# A minibinder on the helix and loop face of a receiver domain

The surface this binder covers is a largely nonpolar patch of helix and loop, edged with charged side chains. It belongs to a response regulator receiver domain-containing protein from Bacteroidota, and the sequence shown may be just one domain of that protein.

Target: MKKVLLIEDDAPLCLLLEKILKNTCEIFIINDGMEAWSWLTDGNTPDLIISDLKLPNLDGIELLENLSNSGLFTNIPVIVLSGYEDGSKRRRCLELGAFTYLLKPFDPQSLVTEVDRALAFRKENLLVN

Starting binder, 83 residues: QSEEERFEEMIEAIYRVYLRTKDLEELRKAMKDRLREYGLDSPYQRFFEDLLDDDEFGDDDVEDLIAMLRFVVRLLNRARRRQ

Backbone model:
């Protein structure tokens, strides 16, 4: 089963996402953006990252900046979750290489669909490399 | 009575059924009846109904269910206030 890093500090949302995705992937949860960055730089490689924008210590845009600046993570898709529509933040995330940007509240089936799409993208890129 | 207060009362009523009976089938019935009555957003209604019908759903999952339901209600209310 594919491994997904979920970077989210809201416990009920973590529970919800685990239940929505239980048949899709295995989820590893980190509640802090800096801790997530450290986990990635320690050599852990998920198949997908799902990240909230609002995170303690290193926010989701800063995380995307770090990922985009590192050649080690260019093939790992990132799905961004956001609580409010903000065209400039959405545009910035996509410019930094986010696979997609989802607004809360999201349709549970739409989330499953986007995760499946991102995992398929990851698999295709690994075969080329 | 605000919409948020109505949803919190619904959630608390569902949880009270479980606390009183300690019976998952009574919880399932109460949840399904009240979700249908209040017209929770169709994708989330289906999600919670599917979760309740899962063979692996047990007593240990009840508090998580309530927390998720409360969170979803708060998200929906927040989105409505922005429109």
């Amino acid at each position: 089963m594919k491994k997904v890093l979920l970077i989210e500090d809201d416990a009920p949302l973590c529970l919800l996402l685990e239940k929505i995705l239980k048949n899709t992937c295995e989820i590893f949860i980190i509640n802090d953006g800096m801790e997530a960055w450290s986990w990635l730089t320690d050599g852990n490689t998920p198949d997908l990252i799902i990240s909230d924008l609002k995170l303690p210590n290193l926010d989701g845009i800063e995380l995307l900046e770090n990922l985009s600046n590192s050649g080690l993570f260019t093939n790992i898709p990132v799905i961004v979750l956001s609580g409010y529509e903000d065209g400039s933040k959405r545009r910035r995330c996509l410019e930094l290489g986010a696979f997609t940007y989802l607004l809360k509240p999201f349709d549970p089936q739409s989330l499953v669909t986007e995760v499946d799409r991102a995992l398929a993208f990851r698999k295709e890129n690994l075969l080329v490399n | 009575q605000s919409e948020e207060e109505r949803f919190e009362e619904m959630i608390e009523a569902i949880y009270r059924v479980y606390l009183r009976t300690k019976d998952l089938e009574e919880l399932r019935k109460a949840m399904k009846d009240r979700l249908r009555e209040y017209g929770l957003d169709s994708p989330y209604q289906r999600f919670f109904e599917d979760l309740l019908d899962d063979d692996e759903f047990g007593d240990d999952d009840v508090e998580d269910l309530i927390a998720m339901l409360r969170f979803v209600v708060r998200l929906l209310n927040r989105a409505r206030r922005r429109q």

On the target, one helix supplies P12, L13, L15, L16, K19, I20 and K22, and beside it lies the stretch from K104 to P108. The binder meets them mainly with its third and fourth helices. All structures and outcomes here are computed, with no measured affinity behind them. Each mutant is built on, and compared with, the best design so far, which I call the baseline.

## The rim and the aromatic contacts

When D64Y is introduced into the binder's fourth helix, predicted binding is greatly weakened. The aspartate lies against target L15, whereas the mutant cannot be placed on the target with any confidence. Losing a charge or adding a rigid ring could be responsible, but there are no reliable contacts to tell us which.

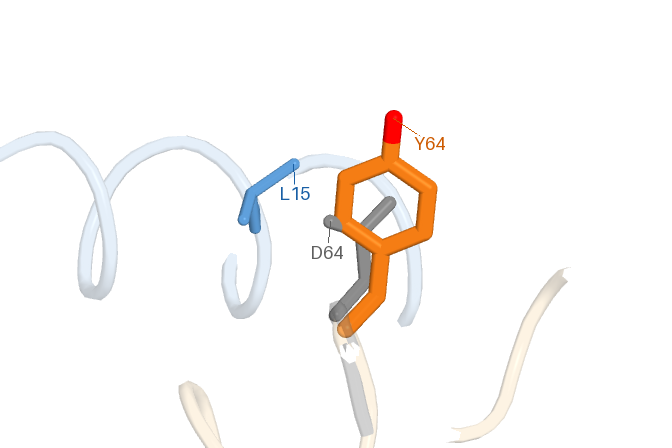
Binder D64Y near target L15, with the old side chain gray, the new one orange and target residues blue. Only one of the repeated predictions is pictured each time, with dashes for its possible hydrogen bonds; some don't hold up in repeat predictions, and the text doesn't count them.

It seems that R82Q, near the binder's C terminus, is inconsequential for predicted binding. The arginine only grazes target Y84, and the glutamine makes no lasting contact, so there is probably little to lose. The baseline stays.

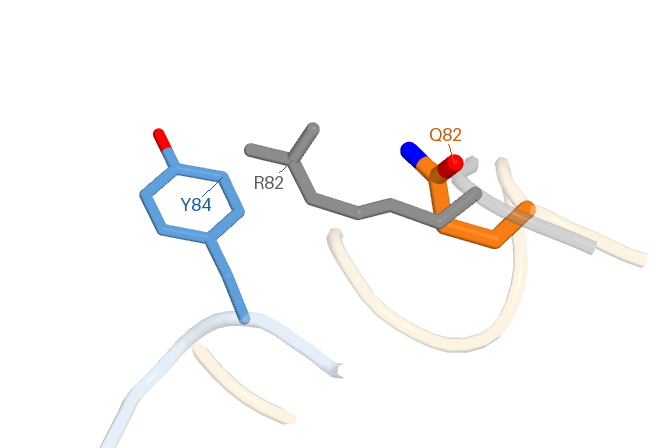
Binder R82Q beside target Y84.

With F47W in the third helix, modelled binding holds steady. The phenylalanine rests on target L16, K19 and I20. The larger indole keeps all three and reaches P108, while binder D61 gains a salt bridge to target K19. The site evidently has room for tryptophan, but the extra contacts bring no clear benefit, and it is not kept.

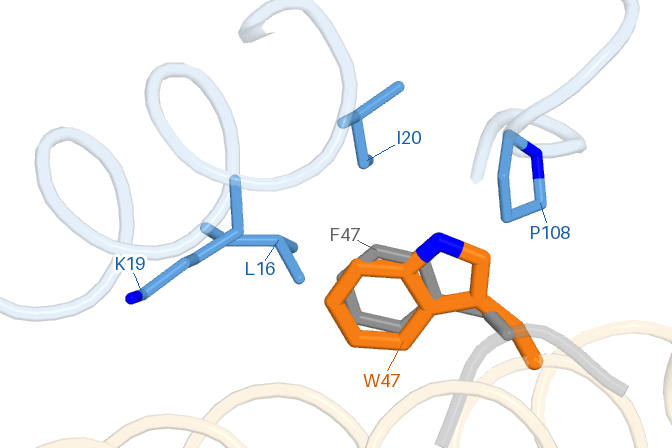
Binder F47W among target L16, K19, I20 and P108.

If Y44E and A79M are engineered in together, the target is expected to find a far looser partner. Binder Y44, in the third helix, packs against target L16, F106 and P108 and hydrogen bonds to the F106 backbone. Binder A79, in the fourth, sits on target P105. The mutant has no dependable pose. A carboxylate should suit that nonpolar site poorly, though the methionine may share the blame.

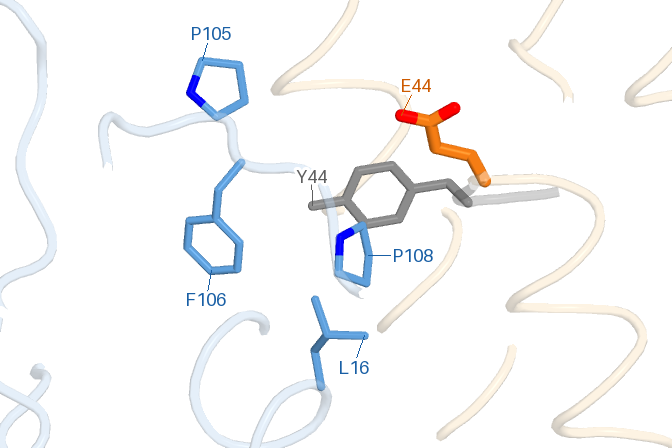
Binder Y44E with target L16, P105, F106 and P108.

Computed for M68L, in the fourth helix: essentially unaltered binding. Methionine lies across target L15, L16 and K19, and the shorter leucine reaches only the two leucines. That nonpolar contact is apparently enough to break even, and the baseline keeps its methionine.

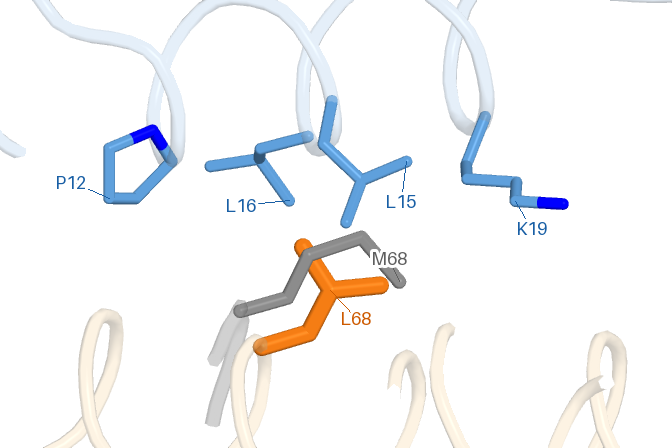
Binder M68L near target P12, L15, L16 and K19.

When Y44F is introduced, predicted binding is weakened. The ring still meets target F106 and P108, but the hydrogen bond to the F106 backbone is gone, as is the packing on L16. Only a hydroxyl has been removed, so I infer that it both supplies a polar anchor and helps seat the ring.

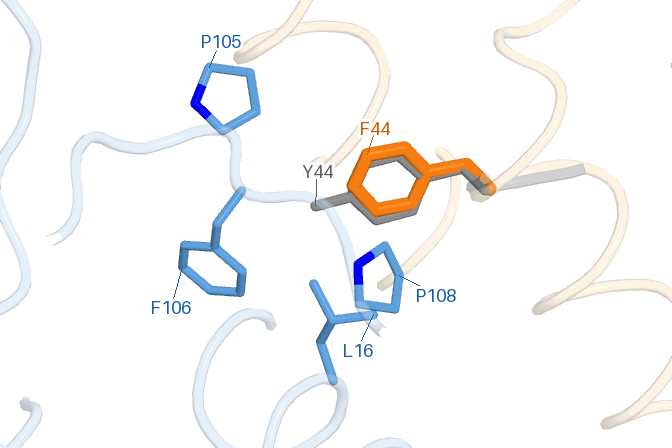
Binder Y44F with target L16, P105, F106 and P108.

## Behind the interface and along the fourth helix

It seems that A30S, in the binder's second helix, is favorable to predicted binding. Neither alanine nor serine holds a contact with the target. The salt bridge from binder D61 to target K19 appears, but it also appeared with F47W without any gain, so the contacts do not really explain this result. S30 joins the baseline.

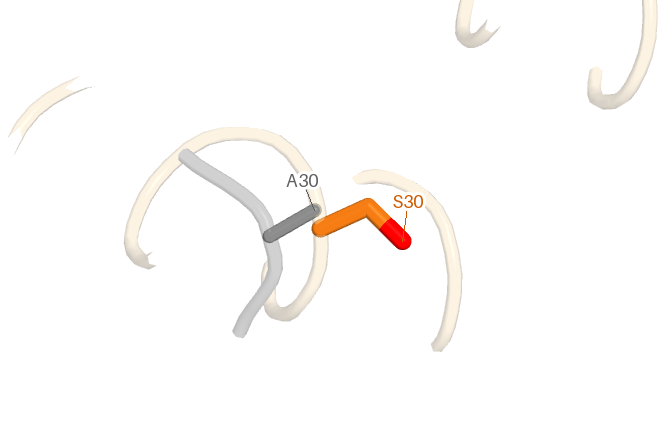
Binder A30S, with no target residue close enough to be drawn.

With D61Q and A79I, both in the fourth helix, modelled binding weakens sharply. Glutamine gives up the salt bridge and only brushes target K19. Isoleucine still sits on target P105, as alanine does, but binder V72 loses target L16. The lost charge may matter, or the bulkier side chain may lever the helix away; this pair cannot separate the two.

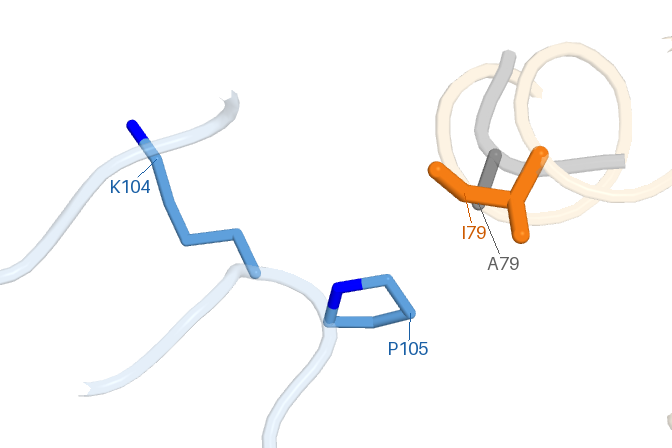
Binder A79I beside target K104 and P105.

If M68I is engineered in, the target is expected to find a tighter partner. Isoleucine keeps target L15 and L16 and lets go of K19, just as leucine did without benefit, so the contacts alone do not explain the gain. Its branched shape may fit the leucines more snugly, although the leucine mutant lacked S30. I68 is carried forward.

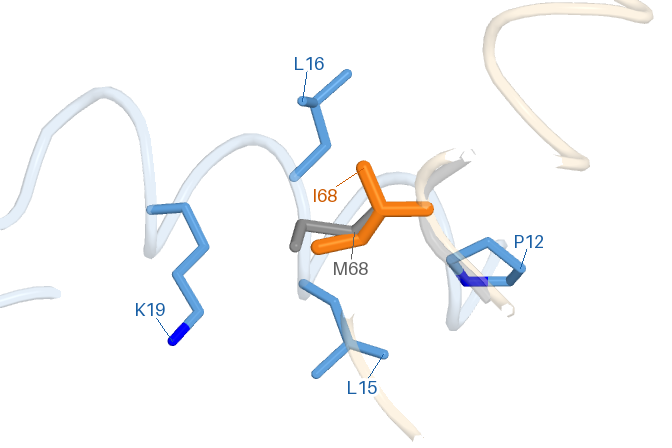
Binder M68I near target P12, L15, L16 and K19.

## The aromatic cluster around target L16

Computed for F47M with F71M: much weaker binding. In this baseline, binder F47 covers target L16, I20 and P108, and methionine there loses P108. At binder position 71, in the fourth helix, both side chains meet target P12, L13 and L16. With most contacts surviving, I suspect that flexible chains fill this surface less well than broad, rigid rings, though neither replacement is tested alone.

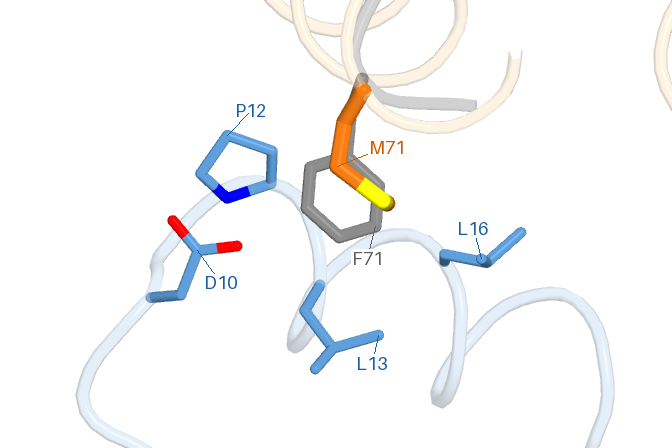
Binder F71M with target D10, P12, L13 and L16.

When Y44M and E56L are introduced, predicted binding is greatly weakened. Binder E56, in a loop, only skims target K22, while Y44 packs on target L16 and P108 and bonds to the F106 backbone. No convincing complex forms. Methionine offers neither ring nor hydroxyl, which makes it the likelier cause, but E56L is not excluded.

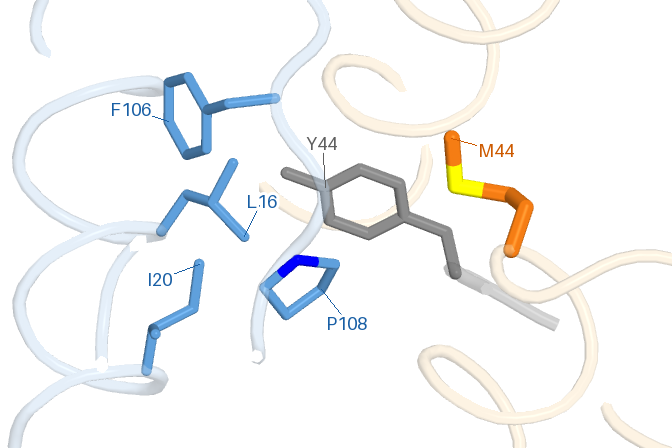
Binder Y44M, laid onto the earlier design's pose, with target L16, I20, F106 and P108.

It seems that Y44T together with F71A is strongly unfavorable to predicted binding. The tyrosine's packing and hydrogen bond are removed along with the phenyl ring that covers target P12, L13 and L16. Two large side chains around target L16 become small ones, and the binder's placement becomes uncertain.

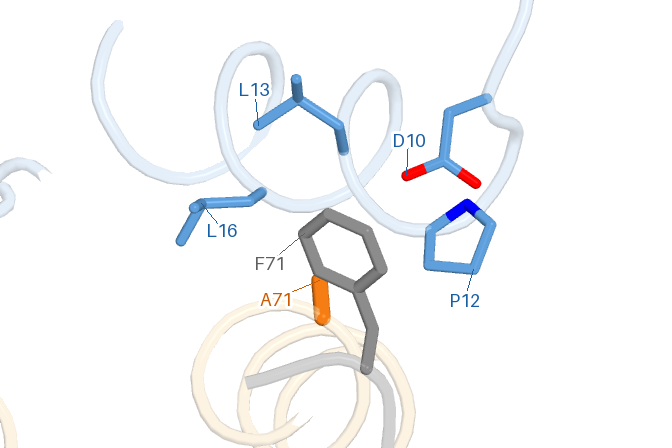
Binder F71A with target D10, P12, L13 and L16.

With Y44T alone, modelled binding weakens sharply. Again there is no trustworthy pose, so this replacement is enough to account for the previous result, and the cost of F71A remains unknown. Threonine has a hydroxyl, but presumably on too short a side chain to reach the target's F106 backbone or cover L16 and P108.

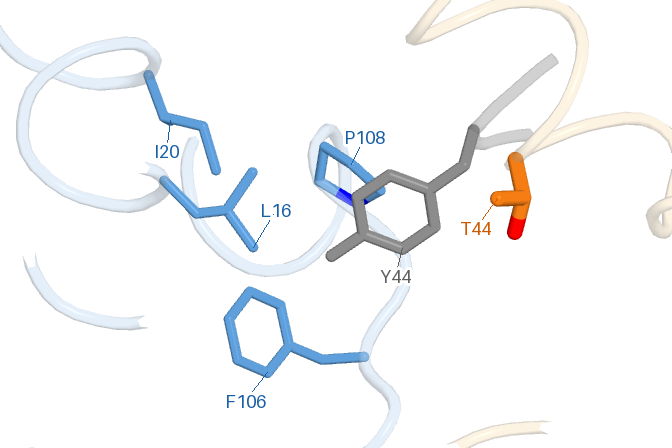
Binder Y44T with target L16, I20, F106 and P108.

If Y44A is engineered in, the target is expected to find a far looser partner. A methyl group stands in for the ring and its hydrogen bond, and the model finds no settled arrangement. Alanine adds neither charge nor bulk, so the loss of the tyrosine itself seems to be the problem. Phenylalanine's milder penalty suggests that ring and hydroxyl each contribute.

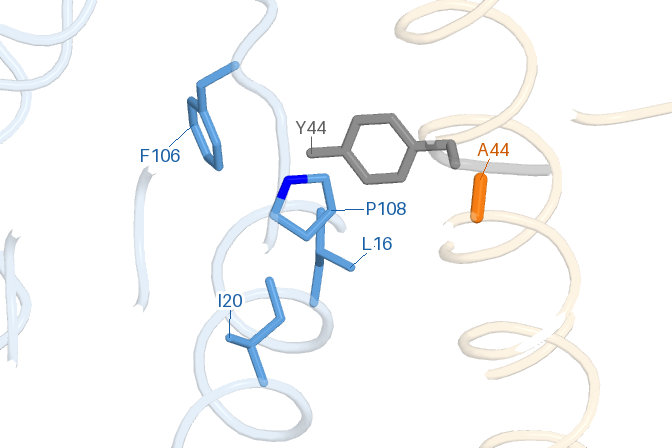
Binder Y44A with target L16, I20, F106 and P108.

## The target's helix and the neighboring loop

Computed for D64W with F71V: weaker binding. Binder position 64 shifts its contact from target L15 to K19, and valine still touches target P12, L13 and L16, though with less surface to offer. Binder F47 loses target P108, and the salt bridge between binder D61 and target K19 disappears. Tryptophan may disturb the lysine, or valine may underfill its site. A pose survives here, unlike with D64Y, so bulk at 64 does not always prevent docking.

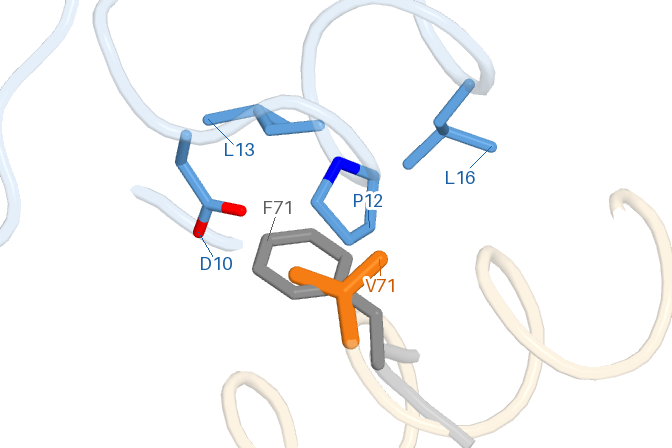
Binder F71V with target D10, P12, L13 and L16.

When F47W and A67I are introduced, predicted binding is improved. Tryptophan adds target K19 to the L16, I20 and P108 contacts of phenylalanine. In the fourth helix, binder A67 scarcely reaches target P12 and L15, whereas isoleucine packs against both, plausibly filling a nonpolar gap. F47W alone was neutral, which points toward A67I, but that was on an earlier baseline and A67I is never isolated. Both are kept.

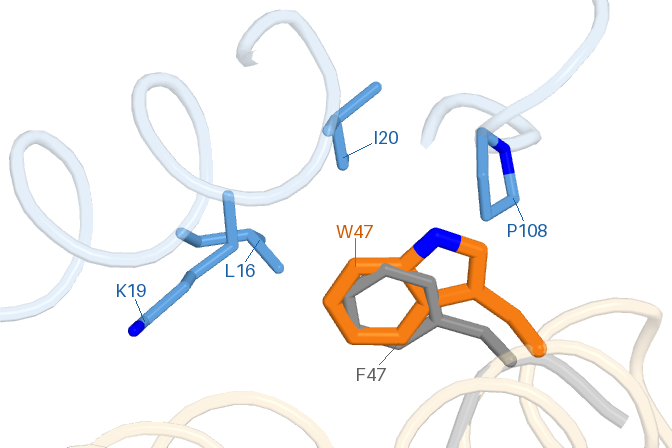
Binder F47W among target L16, K19, I20 and P108.

It seems that R82W is inconsequential for predicted binding. The arginine makes glancing contact with target G83 and E85, and the tryptophan settles against target Y84. As with glutamine, nothing much follows, which suggests this edge contributes little. The baseline keeps R82.

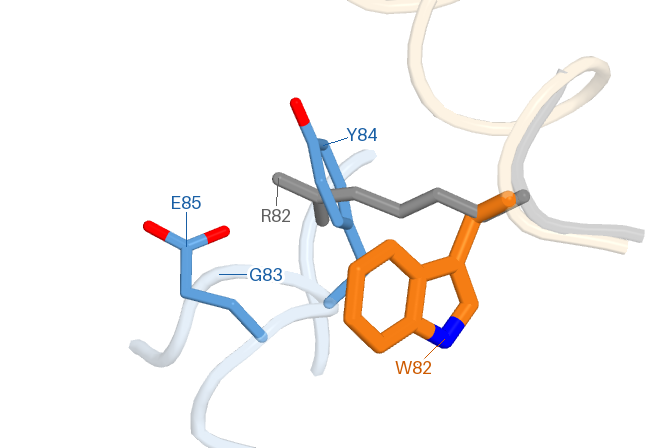
Binder R82W beside target G83, Y84 and E85.

## What the target wants from a binder

The best design carries A30S, F47W, A67I and M68I. Its interface is modelled with confidence, and its predicted binding is far better than that of the starting binder.

Best design: QSEEERFEEMIEAIYRVYLRTKDLEELRKSMKDRLREYGLDSPYQRWFEDLLDDDEFGDDDVEDLIIILRFVVRLLNRARRRQ

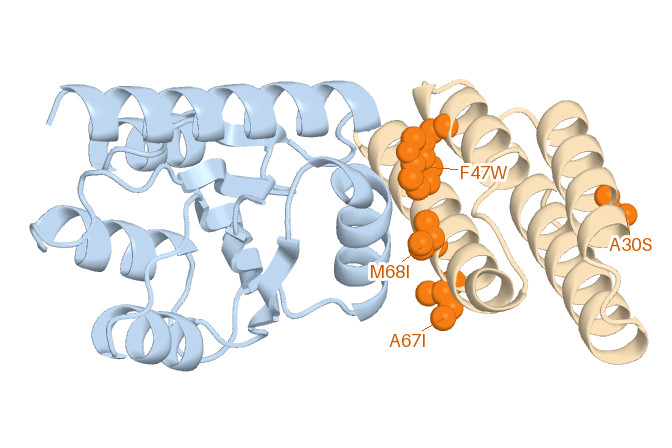
The whole final complex, with the target pale blue, the binder pale orange and side chains that differ from the start as orange spheres.

Above all, the predictions favor tyrosine at binder position 44, with its ring on target L16 and P108 and a hydrogen bond to the F106 backbone. Around target L16 they favor further aromatics, tryptophan or phenylalanine at 47 and phenylalanine at 71, although the evidence against smaller residues comes from paired replacements. Along target P12, L15 and L16 they favor branched nonpolar side chains, namely isoleucine at 68 and probably at 67.

At the rim, the favored design pairs binder D61 and D64 with target K19 through salt bridges, and lays binder L75, L76 and a small A79 over target P105. Serine at binder position 30 is preferred for reasons that remain unclear, while position 82 accepts quite different side chains. The models argue against replacing Y44 or putting tyrosine at 64, and, less firmly, against removing the charge at 61, enlarging 79 or trading the aromatic rings for smaller or more flexible chains.